# Side-chain replacements in a nanobody against a Sphingobium Rap1a protein

The target is a Rap1a immunity protein domain-containing protein from Sphingobium, possibly just one domain of it.

Target sequence: MFETGATLLAKCRNKAPEYALACTAYVVGVVDGIRKDVFIGRARPVCWPDSMSAVEARRLTVAYLERWPDQRSAPASVLVSVALNERWPCQK

Starting nanobody (VHH): QVQLQESGGGLVQPGGSLRLSCAASGRSSRNLAEGWFRQAPGKGREFVASIMWSDGSTDYTDSVKGRFTISRDNAKNTMYLQMNNLKPEDTATYYCARWLDFGYYDPSRFALHWGQGTQVTVSS

Predicted complex (target, then binder):
């Protein structure tokens, strides 16, 4: 595991351009990894729109990390998934 | 900060019943799962039962299927384990736990919170 919620949030909060890039690239990489896992059947289908942008995915992830400090010790990749699934739950 | 507190353990004869409770305090996010693990002396902690908040689906380890029932009262923020037809091999410390439901089929590895444990002893 390379990032926890805490280490990712620290990067996303840093104003330096290399940290802004690192934050966004991490989130986008996780999104693609989850979509691959859905494609191969390891994860349940997601209900995120195909049009979701990198900016939106990052913004939702950061907002979630800010709201739930007690979850920040979890893997950042788990928290990206939970954040996006909270915004676009698969309704019944 | 979320805290979990188990209750309802005790000494019971084989064939008897107990109901464990796990009360949670603090603010909770939406995408959680809850469950029970148990640990007998000299053994590792093993999965017993789980319940998903998203759809209420449950899972049980094979040795308790048909005897144990997990449930949740959302208004009381409390999870329950009804244990019927108890056997000596059910003797253990029972722990409640919460973890994130992140959309995969094996969520228990990322437990956020553990309770303190409650002892269940089944003996003649």
């Amino acid at each position: 595991m390379f990032e926890t919620g805490a280490t990712l949030l620290a990067k996303c909060r840093n104003k330096a351009p290399e940290y802004a890039l690192a934050c966004t690239a991490y989130v986008v990489g996780v999104v693609d990894g989850i979509r691959k896992d859905v494609f191969i059947g390891r994860a349940r289908p997601v209900c995120w729109p195909d049009s979701m942008s990198a900016v939106e995915a990052r913004r939702l992830t950061v907002a979630y990390l800010e709201r739930w400090p007690d979850q920040r010790s979890a893997p950042a990749s788990v928290l990206v998934s939970v954040a996006l699934n909270e915004r676009w739950p698969c309704q019944k | 900060q979320v805290q979990l507190q188990e209750s309802g353990g005790g000494l019971v004869q084989p064939g008897g019943s107990l109901r464990l409770s796990c009360a949670a305090s603090g603010r909770s996010s939406r995408n959680l799962a809850e469950g029970w693990f148990r640990q007998a002396p000299g053994k590792g902690r093993e999965f017993v039962a789980s319940i998903m908040w998203s759809d209420g689906s449950t899972d049980y380890t094979d040795s308790v299927k048909g005897r144990f029932t997990i449930s949740r009262d959302n208004a009381k923020n409390t999870m329950y384990l009804q244990m019927n037809n108890l056997k000596p091999e059910d003797t253990a410390t029972y722990y409640c736990a919460r973890w994130l439901d992140f959309g995969y089929y094996d969520p228990s590895r990322f437990a956020l919170h553990w309770g303190q444990g409650t002892q269940v002893t089944v003996s003649s």

Numbering runs sequentially along each chain and follows no antibody scheme. The site combines target helices, carrying D37, Y64, Q71, V78 and V82, with loops that include G41 to P45, W68 and S73 to P75. The starting binder meets it mainly through CDR3, with help from CDR1.

All structures and binding effects here come from computer predictions, not laboratory tests. Each candidate makes one replacement in the working design, the best so far, and is compared with it.

## 1. F102S

Does F102S in CDR3 make a better binder? Yes, the prediction says it does. Like phenylalanine, serine rests against target V78 and hydrogen-bonds through its backbone to target S81. The binder's L100 now reaches target L79, and its Y105 gains a backbone hydrogen bond with target R42, so the benefit may come from the loop settling differently. F102S enters the working design.

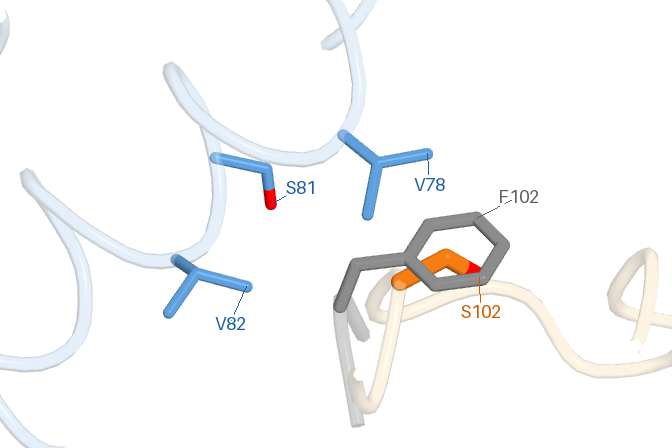
F102S beside target V78, S81 and V82, with the old side chain gray, the new one orange and target residues blue. The close-ups each come from a single predicted structure, whose polar contacts are dashed; some don't hold up in repeat predictions, and the text doesn't count them.

## 2. S29T

Is complex formation favoured or disfavoured by S29T in CDR1? Strongly disfavoured, as modelled. Serine hydrogen-bonds to target Y64 and Q71 and lies against W68. Threonine keeps the Y64 bond and the W68 contact but loses Q71, perhaps because its extra methyl misaligns the hydroxyl. S29 stays.

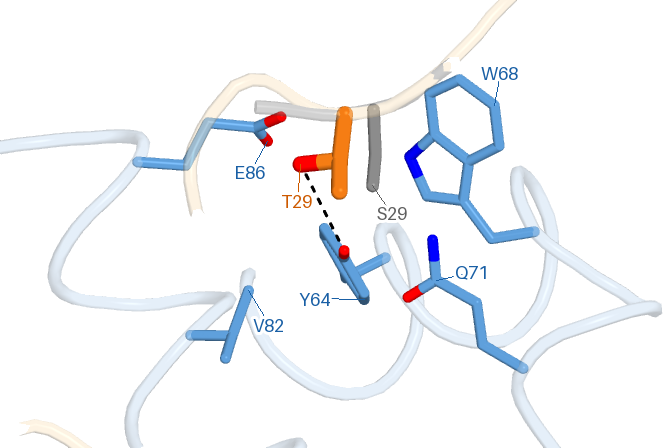
S29T with target Y64, W68, Q71, V82 and E86.

## 3. M52R

Would you expect M52R in CDR2 to loosen the binder's hold? No, it is predicted to tighten it. Methionine only grazes target R44, whereas arginine lies against it despite their like charges, something flat guanidinium groups can do by stacking. The binder's S54 gains a backbone hydrogen bond to target Q91, while its D101 loses a salt bridge with R44. The added contact plausibly outweighs these costs, and M52R joins F102S in the working design.

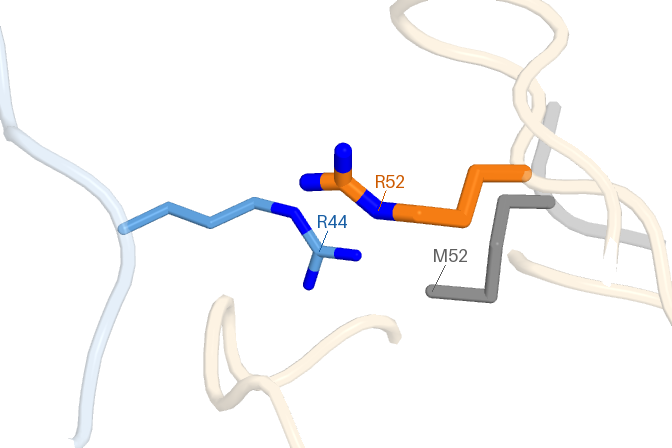
M52R next to target R44.

## 4. N31F

Does N31F in CDR1 weaken or strengthen the grip? It weakens the computed grip. Asparagine scarcely meets target V82, N85 and E86, while phenylalanine presses against them. However, the binder's L100 loses V82, and the S54–Q91 bond disappears. The ring may displace a more useful contact, and N31 is kept.

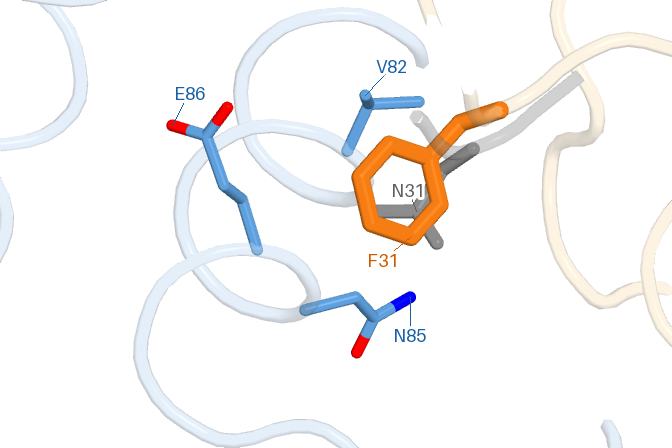
N31F with target V82, N85 and E86.

## 5. S102T

Which word fits the predicted binding of S102T, stronger or weaker? Weaker. Threonine preserves serine's contacts with target V78 and S81. The binder's G103 gains a backbone hydrogen bond to target R44, while S54 releases Q91. Branching close to the backbone might constrain CDR3, but the contacts give no clear cause. S102 stays.

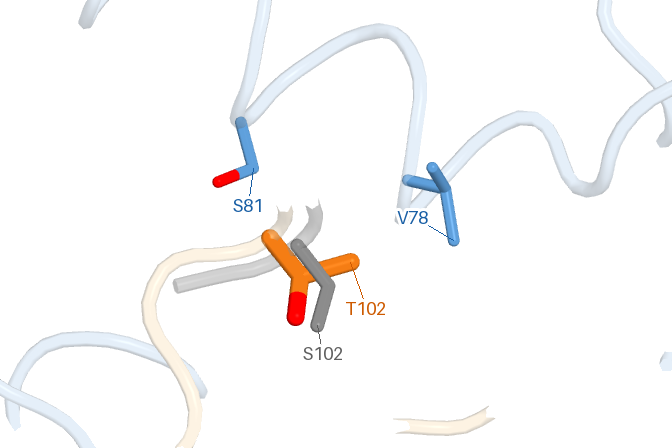
S102T beside target V78 and S81.

## 6. S29P

Does S29P improve the binder? No, it is predicted to make it worse. Proline still touches target W68 but has no hydroxyl for the bonds to Y64 and Q71. Both proline and threonine lose Q71, suggesting that this bond matters. Serine remains.

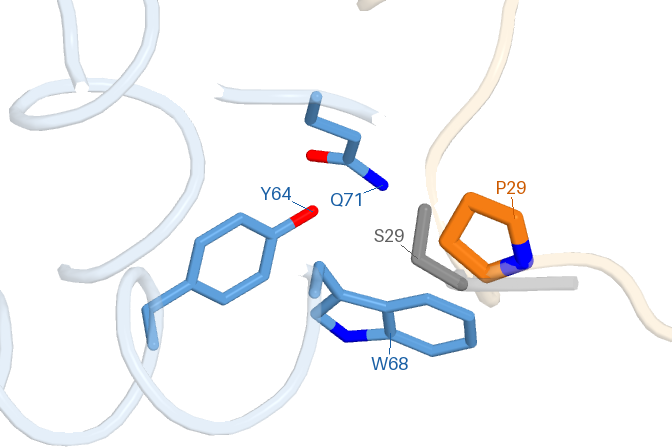
S29P with target Y64, W68 and Q71.

## 7. D101A

Does D101A in CDR3 favour or disfavour the complex? It heavily disfavours the modelled complex. In the working design, aspartate only brushes target V82, yet with alanine no reliable binding pose emerges. The carboxylate may help shape the loop or offset nearby positive charge. D101 is retained.

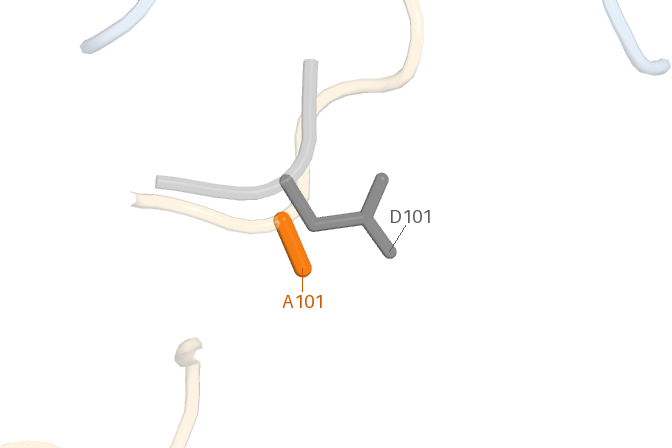
D101A, with no target residue close enough to draw.

## 8. L112Y

Would you expect L112Y in CDR3 to loosen the hold? Yes, the predicted hold loosens. Both side chains sit against target Q71. The binder's H113 gains packing and a hydrogen bond with target D70, while S54 loses Q91. The larger ring adds no partner of its own, and the contacts leave the decline unexplained. L112 stays.

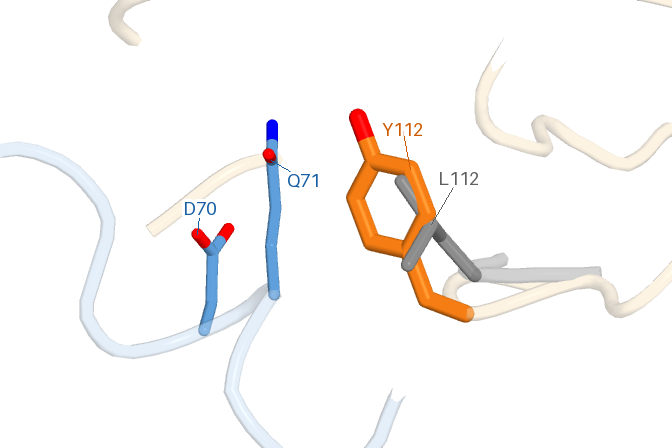
L112Y near target D70 and Q71.

## 9. S57T

Does S57T in CDR2 weaken or strengthen the grip? Neither, the predicted grip is essentially unchanged. Serine and threonine both only skim target R44, so the added methyl probably has little to act on. The working design keeps S57.

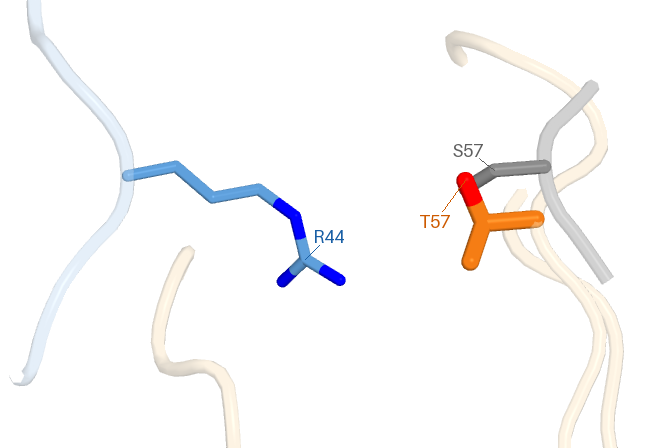
S57T near target R44.

## 10. R52S

Is binding with R52S expected to be stronger or weaker? Weaker. Short serine cannot sustain arginine's contact with target R44. The binder's D101 regains its R44 salt bridge and H113 bonds to D70, but S54 and Y104 lose backbone hydrogen bonds to Q91 and R44, respectively. Arginine outperforms both serine and methionine, plausibly because it lies along R44, and it stays.

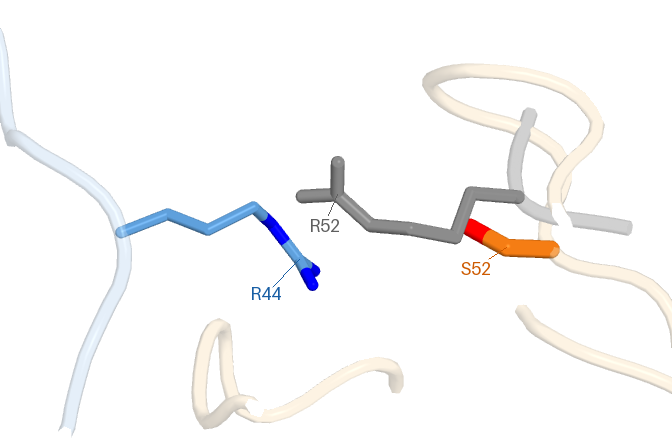
R52S next to target R44.

## 11. S57M

Does S57M make a better binder? No, it is predicted to be no different. Serine's faint touch on target R44 gives way to no lasting contact. Elsewhere, the same bonds come and go as with R52S, here without penalty, so those shifts alone probably decide little. S57 is left in place.

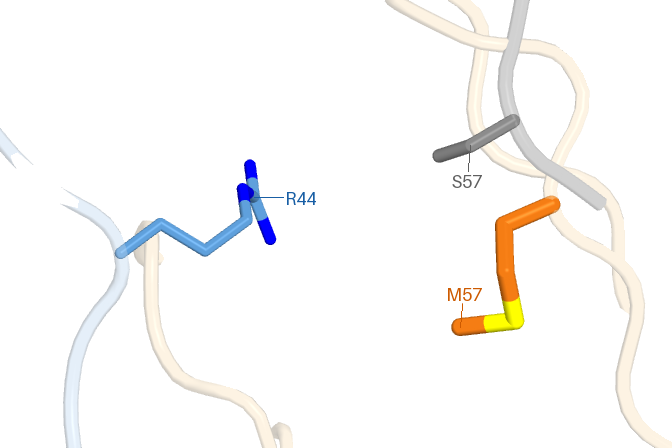
S57M near target R44.

## 12. G103D

Is complex formation favoured or disfavoured by G103D in CDR3? Sharply disfavoured in the prediction. Glycine makes a backbone-to-backbone hydrogen bond with target R44. Aspartate instead lies against R44, forms a salt bridge with it and bonds to its backbone through the side chain. Among other shifts, the binder's R52 loses R44 and S102 loses V78. Glycine's flexibility and small size seem worth more than the charge pair, and G103 remains.

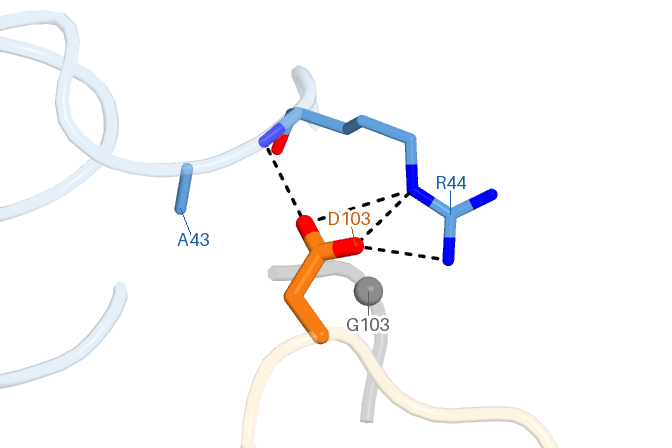
G103D with target A43 and R44.

## 13. L100R

Would you expect L100R in CDR3 to loosen the hold? Yes, the computed hold loosens greatly. Leucine nestles among target Q71, V78, L79 and V82, whereas arginine yields no trustworthy pose. This largely nonpolar patch is probably a costly place to bury a charge. L100 stays.

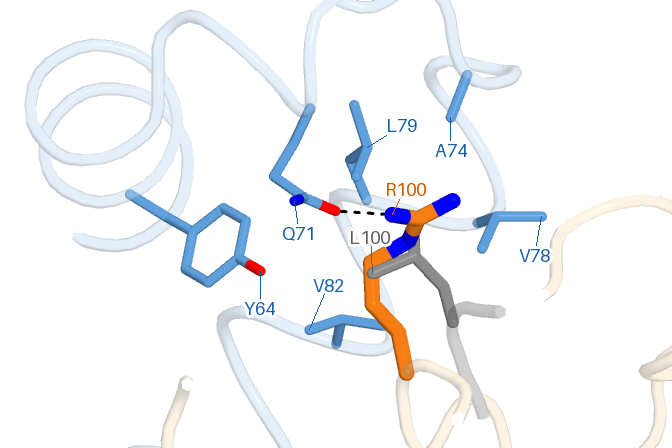
L100R with target Y64, Q71, A74, V78, L79 and V82.

## 14. S102Y

Does S102Y weaken or strengthen the grip? Neither, the modelled grip is about the same. Tyrosine keeps the contact with target V78 and the backbone bond to S81, although the binder's S54 loses Q91. Since tyrosine matches serine while phenylalanine and threonine trail it, size alone cannot explain this position. S102 is kept.

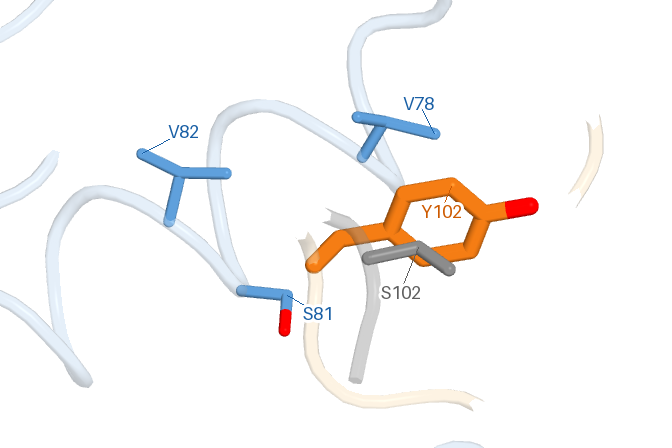
S102Y beside target V78, S81 and V82.

## 15. R27G

Stronger or weaker: which describes predicted binding with R27G in CDR1? Much weaker. Arginine leans on target W68, and glycine has no side chain to do so. The loop's contacts rearrange: the binder's S29 trades Y64, W68 and Q71 for D70, while its R30 takes over W68 and its N31 bonds to Y64. R27 appears to hold CDR1 in register, and it is retained.

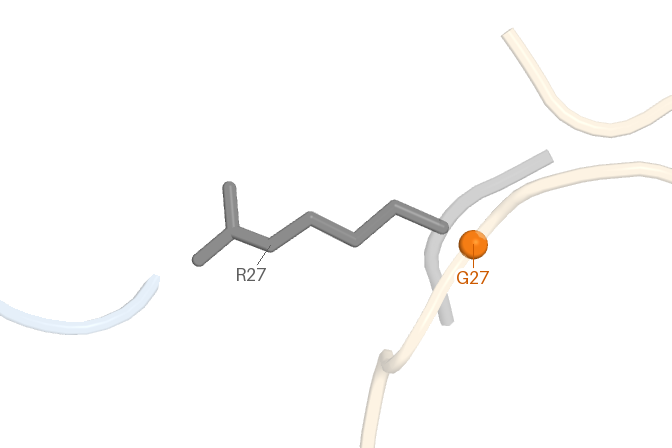
R27G, with the old binder laid onto the new pose and no target residue close enough to draw.

## 16. Y104W

Does Y104W in CDR3 give a better binder? No, a worse one by prediction. Tyrosine hydrogen-bonds to target D37, rests on D37, R42 and A43, and bonds through its backbone to R44. Tryptophan keeps D37 and A43 and adds I34 and V78, but gives up R42 and the R44 bond; the S54–Q91 bond also goes. The larger ring may fit the target loop less well. Y104 stays.

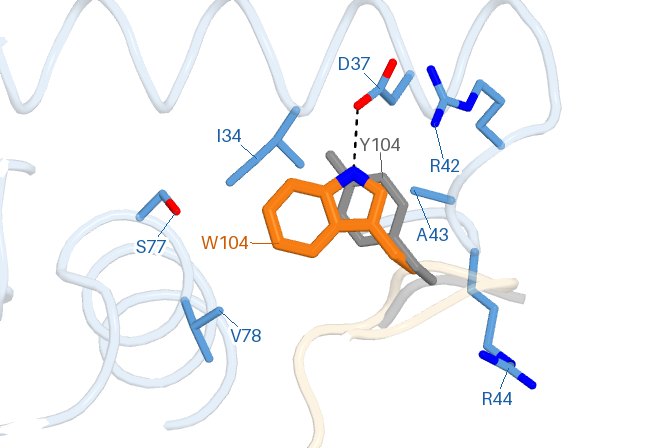
Y104W with target I34, D37, R42, A43, R44, S77 and V78.

## 17. F110H

Does F110H in CDR3 favour or disfavour the complex? Neither, predicted formation is essentially unaffected. Phenylalanine covers target S73, A74 and P75, while the more polar histidine makes no persistent contact. The binder's S102 also loses V78, and S54 loses Q91. The patch under this ring apparently contributes little, though F110 remains in the working design.

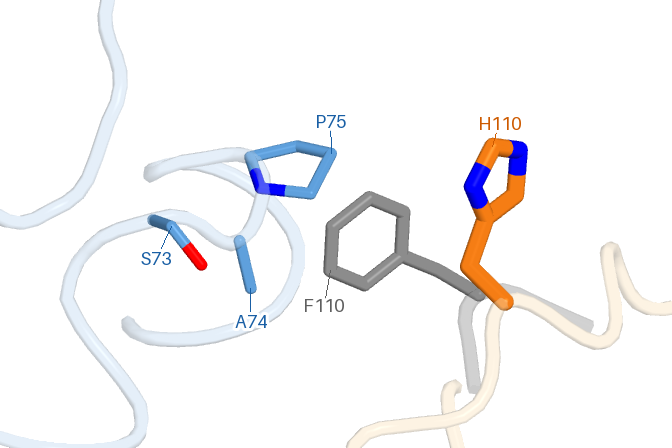
F110H near target S73, A74 and P75.

## 18. D55N

Would you expect D55N in CDR2 to loosen the hold? Yes, it is predicted to loosen it considerably. Aspartate just brushes target Q91, and asparagine just brushes K92. The binder's S54, S102 and Y104 lose contacts with Q91, V78 and R42, respectively. The negative charge may suit the nearby basic target residues, though such faint direct contact cannot establish this. D55 stays.

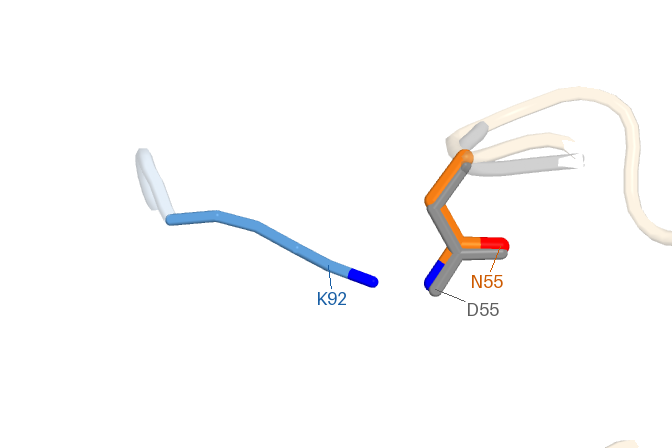
D55N near target K92, with the old binder laid onto the new pose.

## 19. D101V

Does D101V weaken or strengthen the grip? It greatly weakens the predicted grip. Valine, like aspartate, hardly touches target V82. Despite new contacts elsewhere, the binder's S29 loses Q71, R52 loses R44 and S54 loses Q91. Both nonpolar replacements do badly here, suggesting that aspartate supports the interface indirectly. D101 is kept.

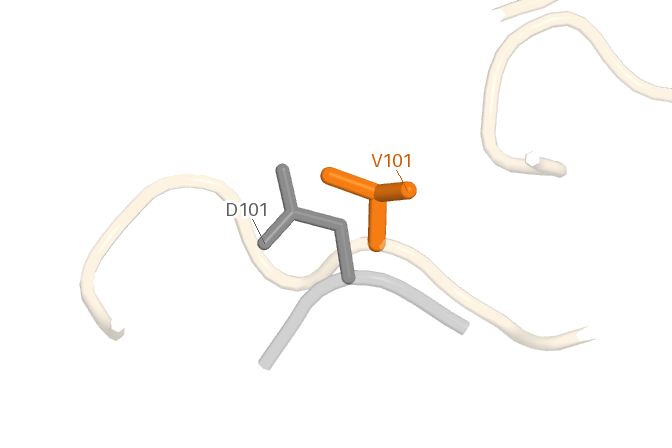
D101V, with no target residue near enough to draw.

## What this target asks of a binder

The best design overall carries F102S and M52R. It is predicted to bind far better than the starting nanobody, with moderate confidence in the modelled interface.

Final sequence: QVQLQESGGGLVQPGGSLRLSCAASGRSSRNLAEGWFRQAPGKGREFVASIRWSDGSTDYTDSVKGRFTISRDNAKNTMYLQMNNLKPEDTATYYCARWLDSGYYDPSRFALHWGQGTQVTVSS

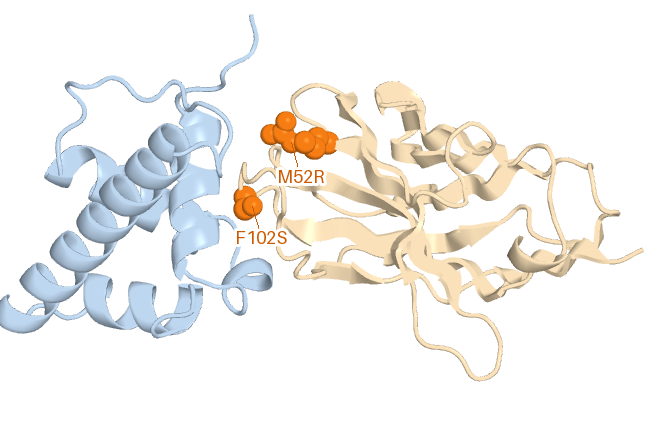
The whole final complex, with the target pale blue, the binder pale orange and side chains that differ from the start as orange spheres.

The predictions favour an interface centred on CDR3. Nonpolar L100 fills the patch around target V78, L79 and V82, and S102 bonds through its backbone to S81. Flexible G103 and aromatic Y104 and Y105 follow the target's G41 to R44 loop, with Y104 also bonding to D37. In CDR1, the models prefer long R27 against target W68 and small S29, whose hydroxyl reaches Y64 and Q71. In CDR2, they prefer R52 alongside target R44.

The predictions also favour keeping the binder's acidic D55 and D101, despite their sparse direct contact. They tolerate threonine or methionine at binder position 57, tyrosine at 102 and histidine at 110. They argue against a positive charge at 100, aspartate at 103, threonine at 29 or 102, proline at 29, and larger aromatic side chains at 31, 104 and 112. On this target, an added contact is a poor guide if it disturbs those already in place.